The surface that this nanobody covered on phosphoribosyl-ATP pyrophosphatase was mostly helical, with a short loop at one edge. It offered exposed tyrosines, a run of lysines and a group of acidic side chains. Every structure and outcome described here was computed by prediction, and none was measured in an experiment.

Target sequence: MLNDLYEEIKKRKEQPKEGSYTNYLFEKGLDKILKKVGEETTEVIIASKNNNQELVNEVADLTYHLLVLLAEKNVSLSSVQAELERREGKLSTTRDRKEIDEL

Starting nanobody: EVQLVESGGRLVRTGGSLRLSCAASGFTKGIIELGWFRQAPGKEREVVAAIDDFFDDTWHADSVKGRFTISRDNAKNTVYLQMNSLKPEDTAVYYCAALVVNRSYYELTYYWGQGTQVTVSS

Here is the predicted structure of the unmutated complex.
């Protein structure tokens, strides 16, 4: 599902389409995409205090804009997935807890 | 649906000033930019100024830079165009426009006001 969305976003970058919001973001560039990521993060925070349906909508919007950011930077979604998989099975240990306490 | 209502267009003398306003209503959450366009007789509609809905970043066409200023009232979803040092070539119908994203399909749609006439005389 996310892979399909990411591939669609990449397709829009390679094959621009008139009236596409995705192409609008790529045309405006990295700074605009970063601003949108910040905006959608704020909307997620607000939605968390409102209702669960609004939260779902804003998380979906944030996810979409994060994928656009990855495509803008030519970072594969599989690289992010691999990093998350590398972390799988690693547990917080007492060593890690000590580092947090010293802060 | 986004609805836009312009006001403030009138006859003014060269060198004069005028302030246009545009109130947005309806489903305004999807608006990503608000702006002003103008169309002079026999010419194509052109963008004059725009403002980002969330961060209030502004842009002005070179032909009006230093003379026109776009601004907005975040509390009312109202955008303004302050026009100073008006010239006869600024005569046009001025349109408020909203650029709206459809989240379901990630497609852009423009919504337009009815337009307000600005006439600059000698």
């Amino acid at each position: 599902m996310l892979n399909d969305l990411y591939e669609e976003i990449k397709k829009r970058k390679e094959q621009p389409k008139e009236g596409s919001y995705t192409n609008y973001l790529f045309e405006k560039g990295l700074d605009k995409i970063l601003k949108k990521v910040g905006e959608e993060t704020t909307e997620v925070i607000i939605a968390s205090k409102n209702n669960n349906q609004e939260l779902v909508n804003e998380v979906a919007d944030l996810t979409y804009h994060l994928l656009v950011l990855l495509a803008e930077k030519n970072v594969s979604l599989s690289s992010v997935q691999a990093e998350l998989e590398r972390r799988e099975g690693k547990l917080s240990t007492t060593r890690d807890r000590k580092e947090i306490d010293e802060l | 649906e986004v609805q836009l209502v312009e006001s403030g267009g009138r006859l003014v003398r060269t060198g004069g000033s005028l302030r246009l306003s545009c109130a947005a209503s309806g489903f305004t959450k999807g608006i990503i930019e608000l702006g002003w366009f103008r169309q002079a007789p026999g010419k194509e509609r052109e963008v004059v100024a725009a403002i980002d809905d969330f961060f209030d970043d502004t842009w002005h066409a070179d032909s009006v830079k230093g003379r026109f200023t776009i601004s907005r009232d975040n509390a009312k979803n109202t955008v303004y165009l302050q026009m100073n040092s008006l010239k006869p070539e600024d005569t046009a119908v001025y349109y408020c426009a909203a650029l709206v994203v459809n989240r379901s399909y990630y497609e852009l749609t423009y919504y337009w006001g009815q337009g307000t006439q600005v006439t600059v005389s000698s």

At the start, the binder's CDR1 and CDR3 loops met the target's Tyr21 and Tyr24 and reached its acidic residues, while CDR2 faced target Lys32, Lys35 and Glu39. Residues were numbered sequentially along each chain, without an antibody scheme. Each mutant was made from, and compared with, the best design so far, called the incumbent.

Carrying aspartate in place of Glu107 in CDR3, the binder was predicted to attach about as firmly as before. The glutamate had only grazed the target's Lys17, Gly19 and Tyr21, and the shorter acid still brushed Gly19 and Tyr21. Little seemed to be at stake, and the starting design remained the incumbent.

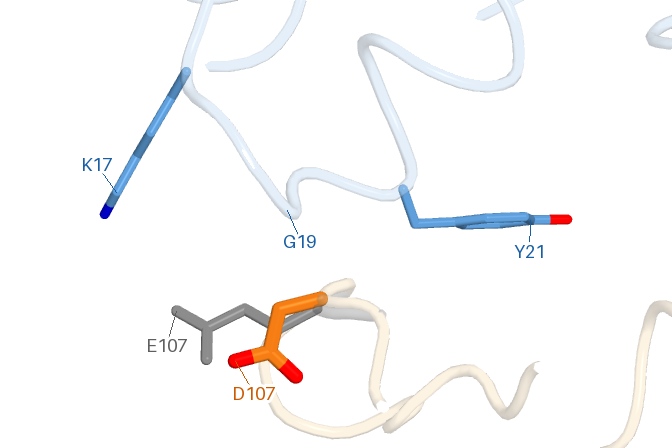
Aspartate (orange) in place of binder Glu107 (gray), with the target's Lys17, Gly19 and Tyr21 in blue. In every panel, a dashed line is a polar contact in that particular model; a bond that most other predictions lack is treated as absent in the text.

The predicted effect of tryptophan in place of Phe55, in CDR2, was a large improvement. Phenylalanine had rested on target Lys35. The larger indole, whose NH can donate a hydrogen bond, also covered Gly38 and Glu39, and the residue bonded to the Lys35 backbone, which plausibly helped. Elsewhere, binder Glu33 gained a salt bridge to target Lys32, while binder Lys29 lost one to target Glu54 and binder Leu108 eased off target Gly19. This mutant became the incumbent.

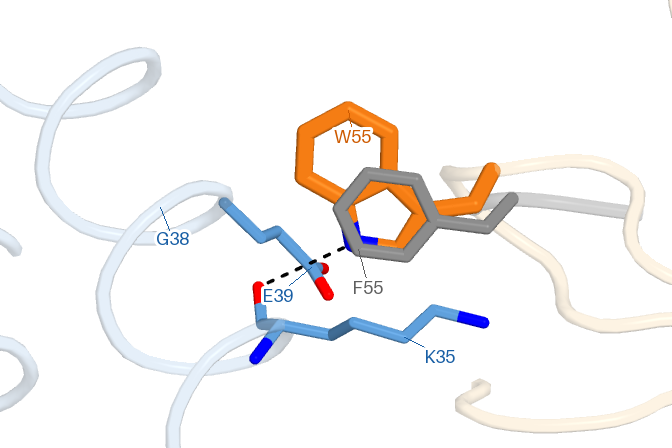
Tryptophan in place of binder Phe55, with target Lys35, Gly38 and Glu39.

In a word, the prediction for methionine in place of Leu34 was worse. Neither residue at this CDR1 position held a contact with the target, so the effect was probably indirect. The salt bridges from binder Glu33 to target Lys32 and from binder Arg103 to target Glu58 disappeared, and binder Asp53 came near the similarly charged target Glu39. Leucine stayed.

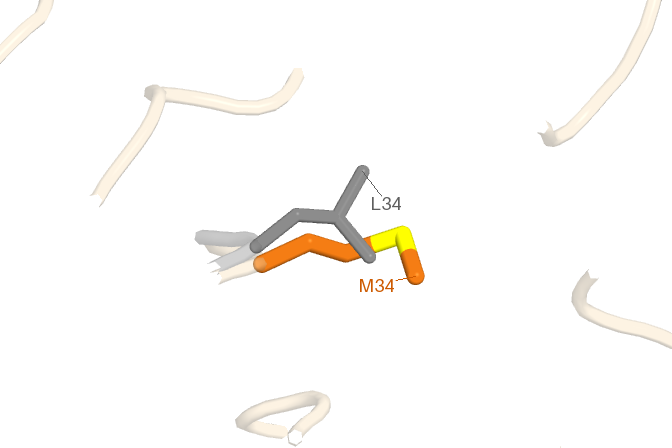
Methionine in place of binder Leu34, with no target residue near enough to draw.

Taken on its own, glutamine in place of Arg103 appeared neutral for modelled binding. This CDR3 arginine had formed salt bridges with target Glu58 and Asp61 and lain against the latter. Uncharged glutamine offered a hydrogen bond to Asp61, which may have been enough. The incumbent kept its arginine.

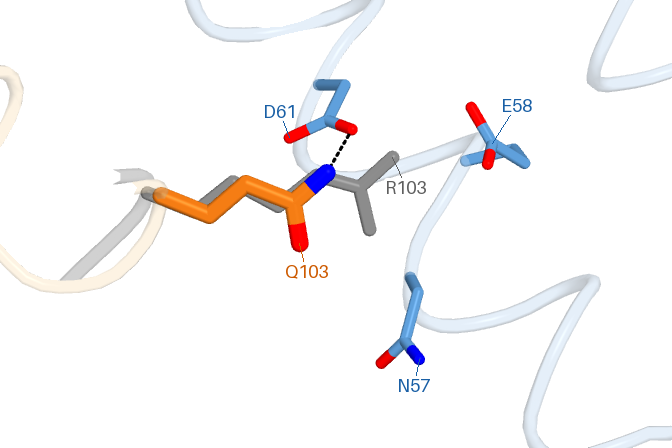
Glutamine in place of binder Arg103, with target Asn57, Glu58 and Asp61.

With isoleucine in place of Leu99 in CDR3, the binder was expected to hold on with much the same firmness. Leucine had leaned on target Tyr24, whereas its beta-branched isomer made no lasting contact. That touch seemed dispensable, and the incumbent stood.

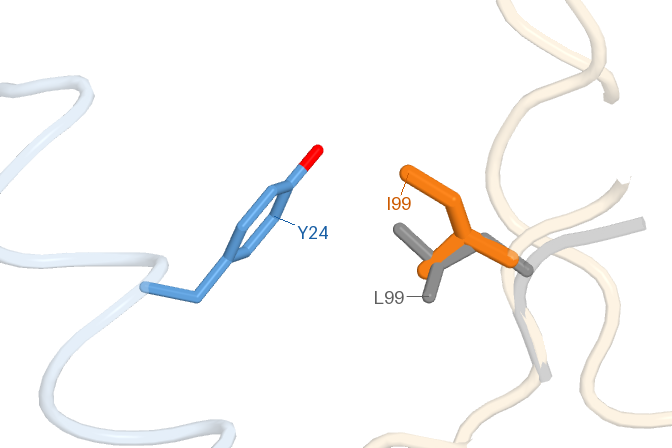
Isoleucine in place of binder Leu99, with target Tyr24.

Judged against the incumbent, the computed effect of glycine in place of Trp55 was an improvement. Glycine gave up all the tryptophan's contacts, but the pose shifted. Binder Glu33 settled against target Tyr24 and switched its salt bridge from Lys32 to Lys28, while binder Asp53 took up target Lys32. Binder Asp52 escaped the like charge of target Glu39, and binder Phe54 left target Thr42.

Since tryptophan had beaten phenylalanine, smaller was not simply better here. Perhaps the indole made good use of one pose, while flexible glycine allowed a more favorable one. Gly55 was carried forward.

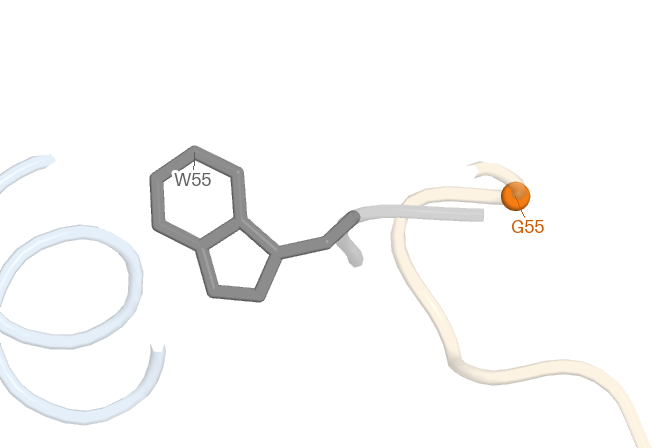
Glycine in place of binder Trp55, with the old binder laid onto the new pose and no target residue near enough to draw.

For valine in place of Ile32, in CDR1, the one-word prediction was neutral. Isoleucine had touched the target's Tyr21, Tyr24 and Lys36. Valine, a carbon smaller, lost the lysine but kept the tyrosines, whose rings suit a small hydrophobic partner. The incumbent was unchanged.

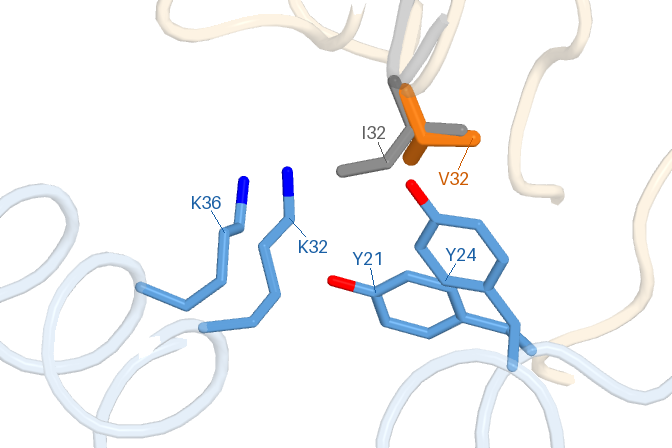
Valine in place of binder Ile32, with target Tyr21, Tyr24, Lys32 and Lys36.

Taken together, valine in place of Ile32 and serine in place of Tyr105 appeared to favor predicted binding. Valine again sat on target Tyr21 and Tyr24, and neither residue at CDR3 position 105 engaged the target steadily, so the contacts did not explain the gain. Because valine alone had been neutral, the serine seemed to matter, though it might have needed the valine alongside it. Both replacements entered the incumbent.

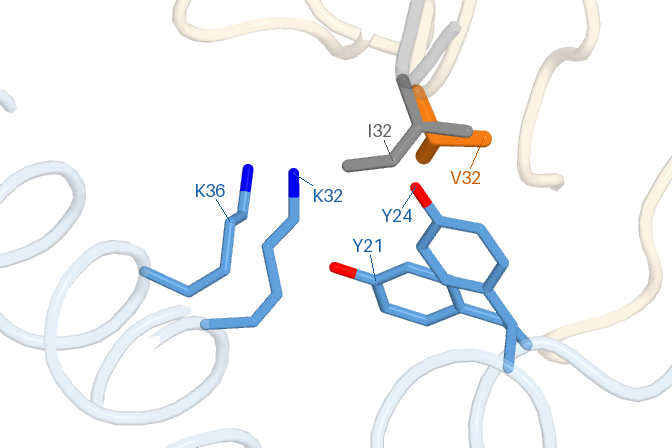
Valine in place of binder Ile32 in the double mutant, with target Tyr21, Tyr24, Lys32 and Lys36.

Carrying methionine in place of Glu33 and threonine in place of Glu107, the binder was predicted to attach less firmly. In CDR1, Glu33 had lain against target Tyr24, hydrogen-bonded to it and paired with Lys28; methionine merely skimmed the tyrosine. Binder Glu107 by now had a salt bridge to target Lys17, whereas threonine only brushed Gly19 and Tyr21. This mutant could not apportion the loss between its replacements, and neither was kept.

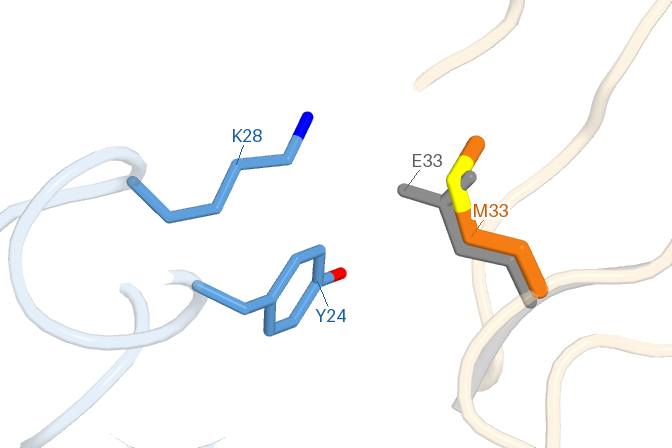
Methionine in place of binder Glu33, with target Tyr24 and Lys28.

The modelled effect of threonine in place of Ser105 was neutral. Both are small hydroxyl-bearing residues, and neither kept in contact with the target, so the added methyl group presumably had little to act on. Serine remained.

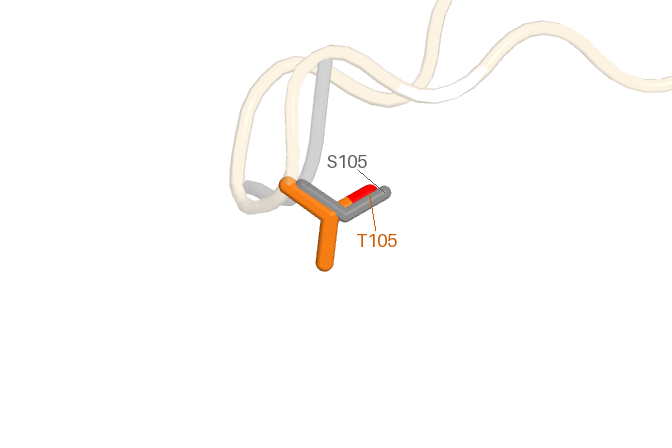
Threonine in place of binder Ser105, with no target residue close enough to show.

Summed up in a word, serine in place of Lys29 was predicted to be neutral. This CDR1 lysine had formed salt bridges with target Glu40 and Glu58 and rested against the latter, and serine lost all of that. Exposed ion pairs often give little net benefit because their charges must shed water to meet, which may have applied here. Lysine was retained.

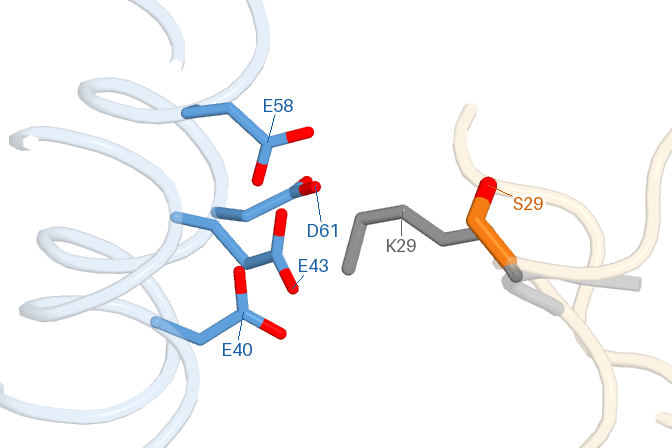
Serine in place of binder Lys29, with target Glu40, Glu43, Glu58 and Asp61.

By itself, glutamate in place of Lys29 also appeared neutral in the prediction. It abandoned the same contacts and found no steady new ones. That even a charge reversal was tolerated suggested that the interface depended little on this position. The incumbent stood.

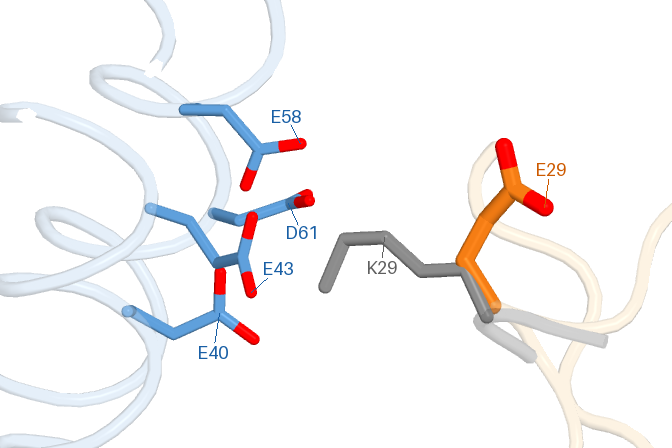
Glutamate in place of binder Lys29, with target Glu40, Glu43, Glu58 and Asp61.

With serine in place of Asp56 in CDR2, the binder was computed to attach about equally firmly. A salt bridge to target Lys35 became a hydrogen bond to the same residue, so a neutral polar partner apparently sufficed. The replacement was not carried forward.

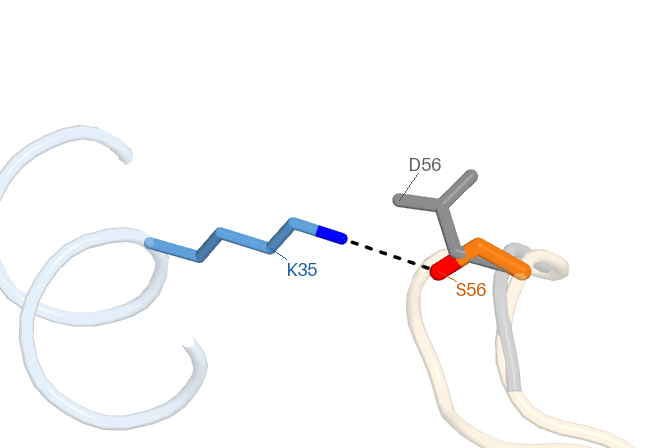
Serine in place of binder Asp56, with target Lys35.

The effect of asparagine in place of Leu108, in CDR3, was a reduction in predicted binding. Leucine had nestled against the target's Gly19, Ser20, Tyr21 and Tyr24, where the loop ran into a helix. Asparagine preserved the main-chain hydrogen bond to Gly19 but packed only against Tyr21. A polar amide was probably a poor substitute for a hydrophobic side chain beside these rings, and leucine stayed.

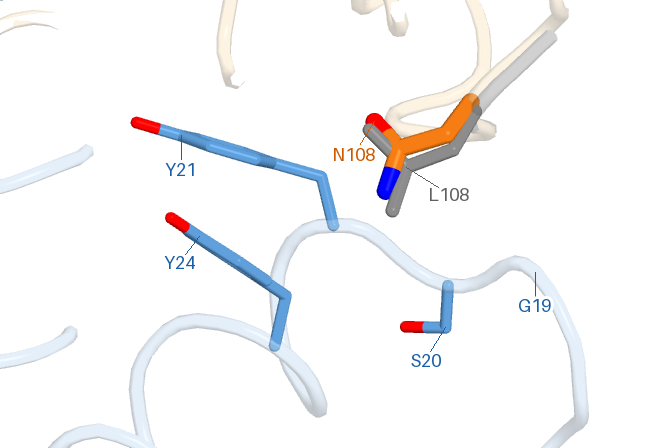
Asparagine in place of binder Leu108, with target Gly19, Ser20, Tyr21 and Tyr24.

The computed verdict on glutamine in place of Glu107 was, in a word, neutral. The salt bridge to target Lys17 gave way to a hydrogen bond with the Gly19 backbone, and binder Lys29 picked up a salt bridge to target Glu54. The charge at position 107 thus seemed optional, hinting that the earlier methionine and threonine mutant had suffered mainly at position 33. The incumbent kept Glu107.

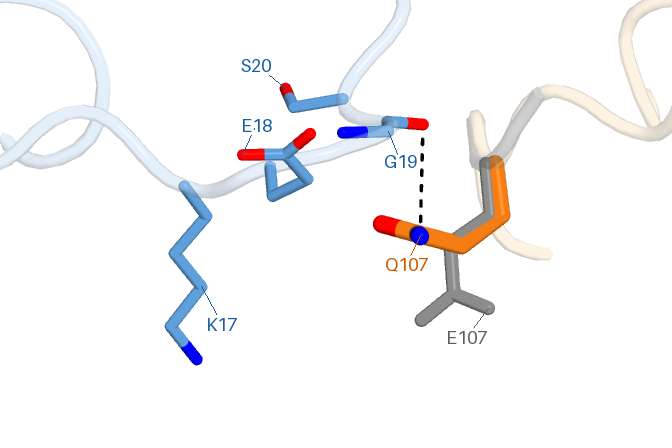
Glutamine in place of binder Glu107, with target Lys17, Glu18, Gly19 and Ser20.

Taken alone, leucine in place of Tyr106 appeared to leave modelled binding about the same. Both residues at this CDR3 position lay against target Tyr21 and Tyr64 and made a backbone-to-backbone hydrogen bond with Tyr21. Hydrophobic bulk seemed sufficient without an aromatic ring. Tyrosine remained in the incumbent.

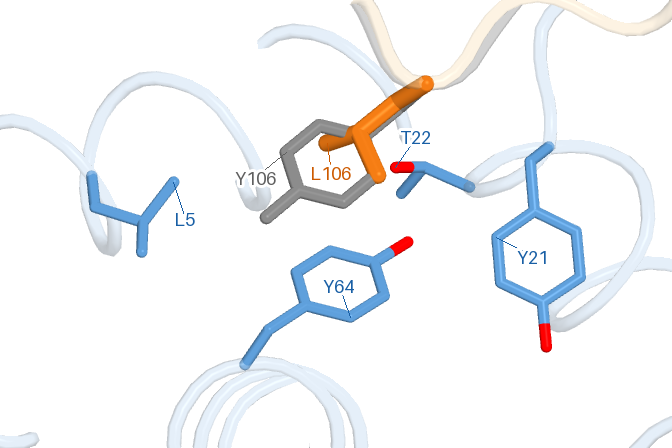
Leucine in place of binder Tyr106, with target Leu5, Tyr21, Thr22 and Tyr64.

Carrying arginine in place of Glu33, the binder was expected to attach less firmly. The hydrogen bond and packing with target Tyr24 dwindled to a glancing touch, and the salt bridge to Lys28 vanished. Like methionine earlier, arginine could not supply a negative charge for that lysine, which supported the inference that this position needed an acid. Glutamate stayed.

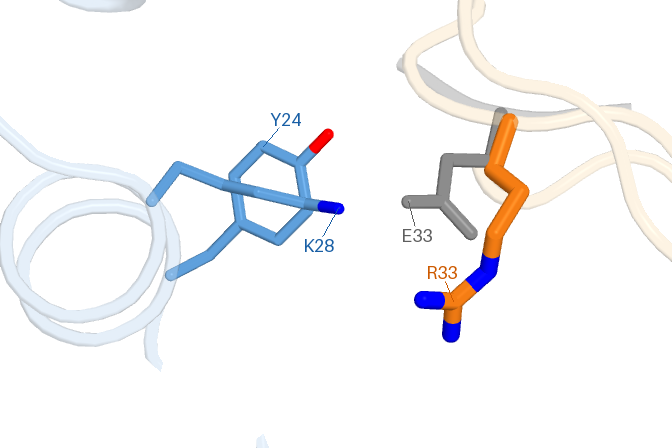
Arginine in place of binder Glu33, with target Tyr24 and Lys28.

Against the incumbent, the predicted effect of tryptophan in place of Phe54 was a reduction in binding. This CDR2 phenylalanine had fitted among the target's Lys32, Lys35, Lys36 and Glu39, charged residues whose hydrocarbon stems can cradle a ring. Tryptophan retained only Glu39, perhaps because it was too large for the space. Binder Arg103 gained packing against target Asp61, which evidently did not compensate. Phenylalanine was kept.

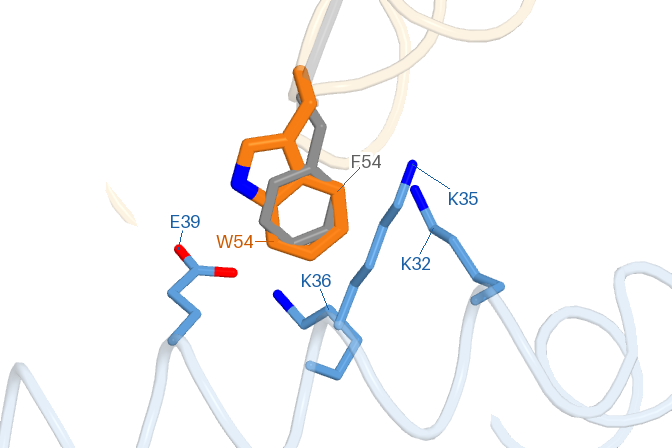
Tryptophan in place of binder Phe54, with target Lys32, Lys35, Lys36 and Glu39.

The best design overall carried valine in place of Ile32, glycine in place of Phe55 and serine in place of Tyr105. It was predicted to bind far better than the starting nanobody, and its interface was modelled with confidence.

Final nanobody: EVQLVESGGRLVRTGGSLRLSCAASGFTKGIVELGWFRQAPGKEREVVAAIDDFGDDTWHADSVKGRFTISRDNAKNTVYLQMNSLKPEDTAVYYCAALVVNRSSYELTYYWGQGTQVTVSS

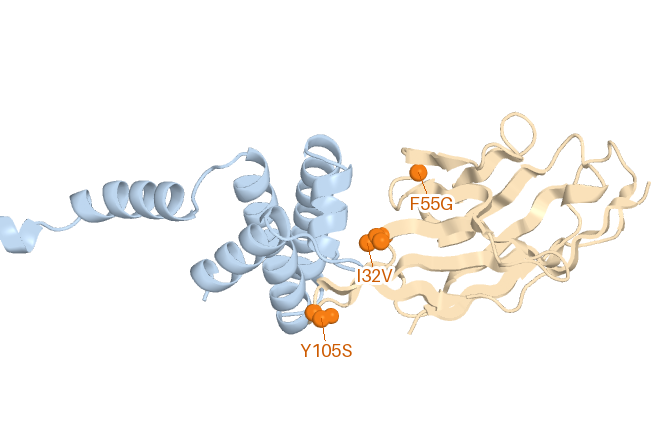
The whole final complex, with the target pale blue, the binder pale orange and the side chains that differ from the start as orange spheres.

The predictions favored a binder supported by all three loops: glutamate at position 33 to meet target Tyr24 and Lys28, phenylalanine at 54 among the target's lysines, and hydrophobic leucine at 108 against target Gly19 through Tyr21 and Tyr24. Around these, binder positions 32 and 106 accepted either of the hydrophobic residues tried against the target's tyrosines. Glycine did best at 55, and a small hydroxyl-bearing residue suited 105, at least alongside Val32. The binder's Asp52, Asp53 and Asp57 paired with target lysines and its Val101 touched target Tyr21, but their importance went untested.

The charges at binder positions 29, 56, 103 and 107 could each be removed with little predicted cost, so a visible salt bridge was a poor guide to importance. What the predictions disfavored was giving up the acid at 33, enlarging the ring at 54, putting a polar amide at 108, or exchanging Leu34 for methionine, even though that residue had no steady contact with the target.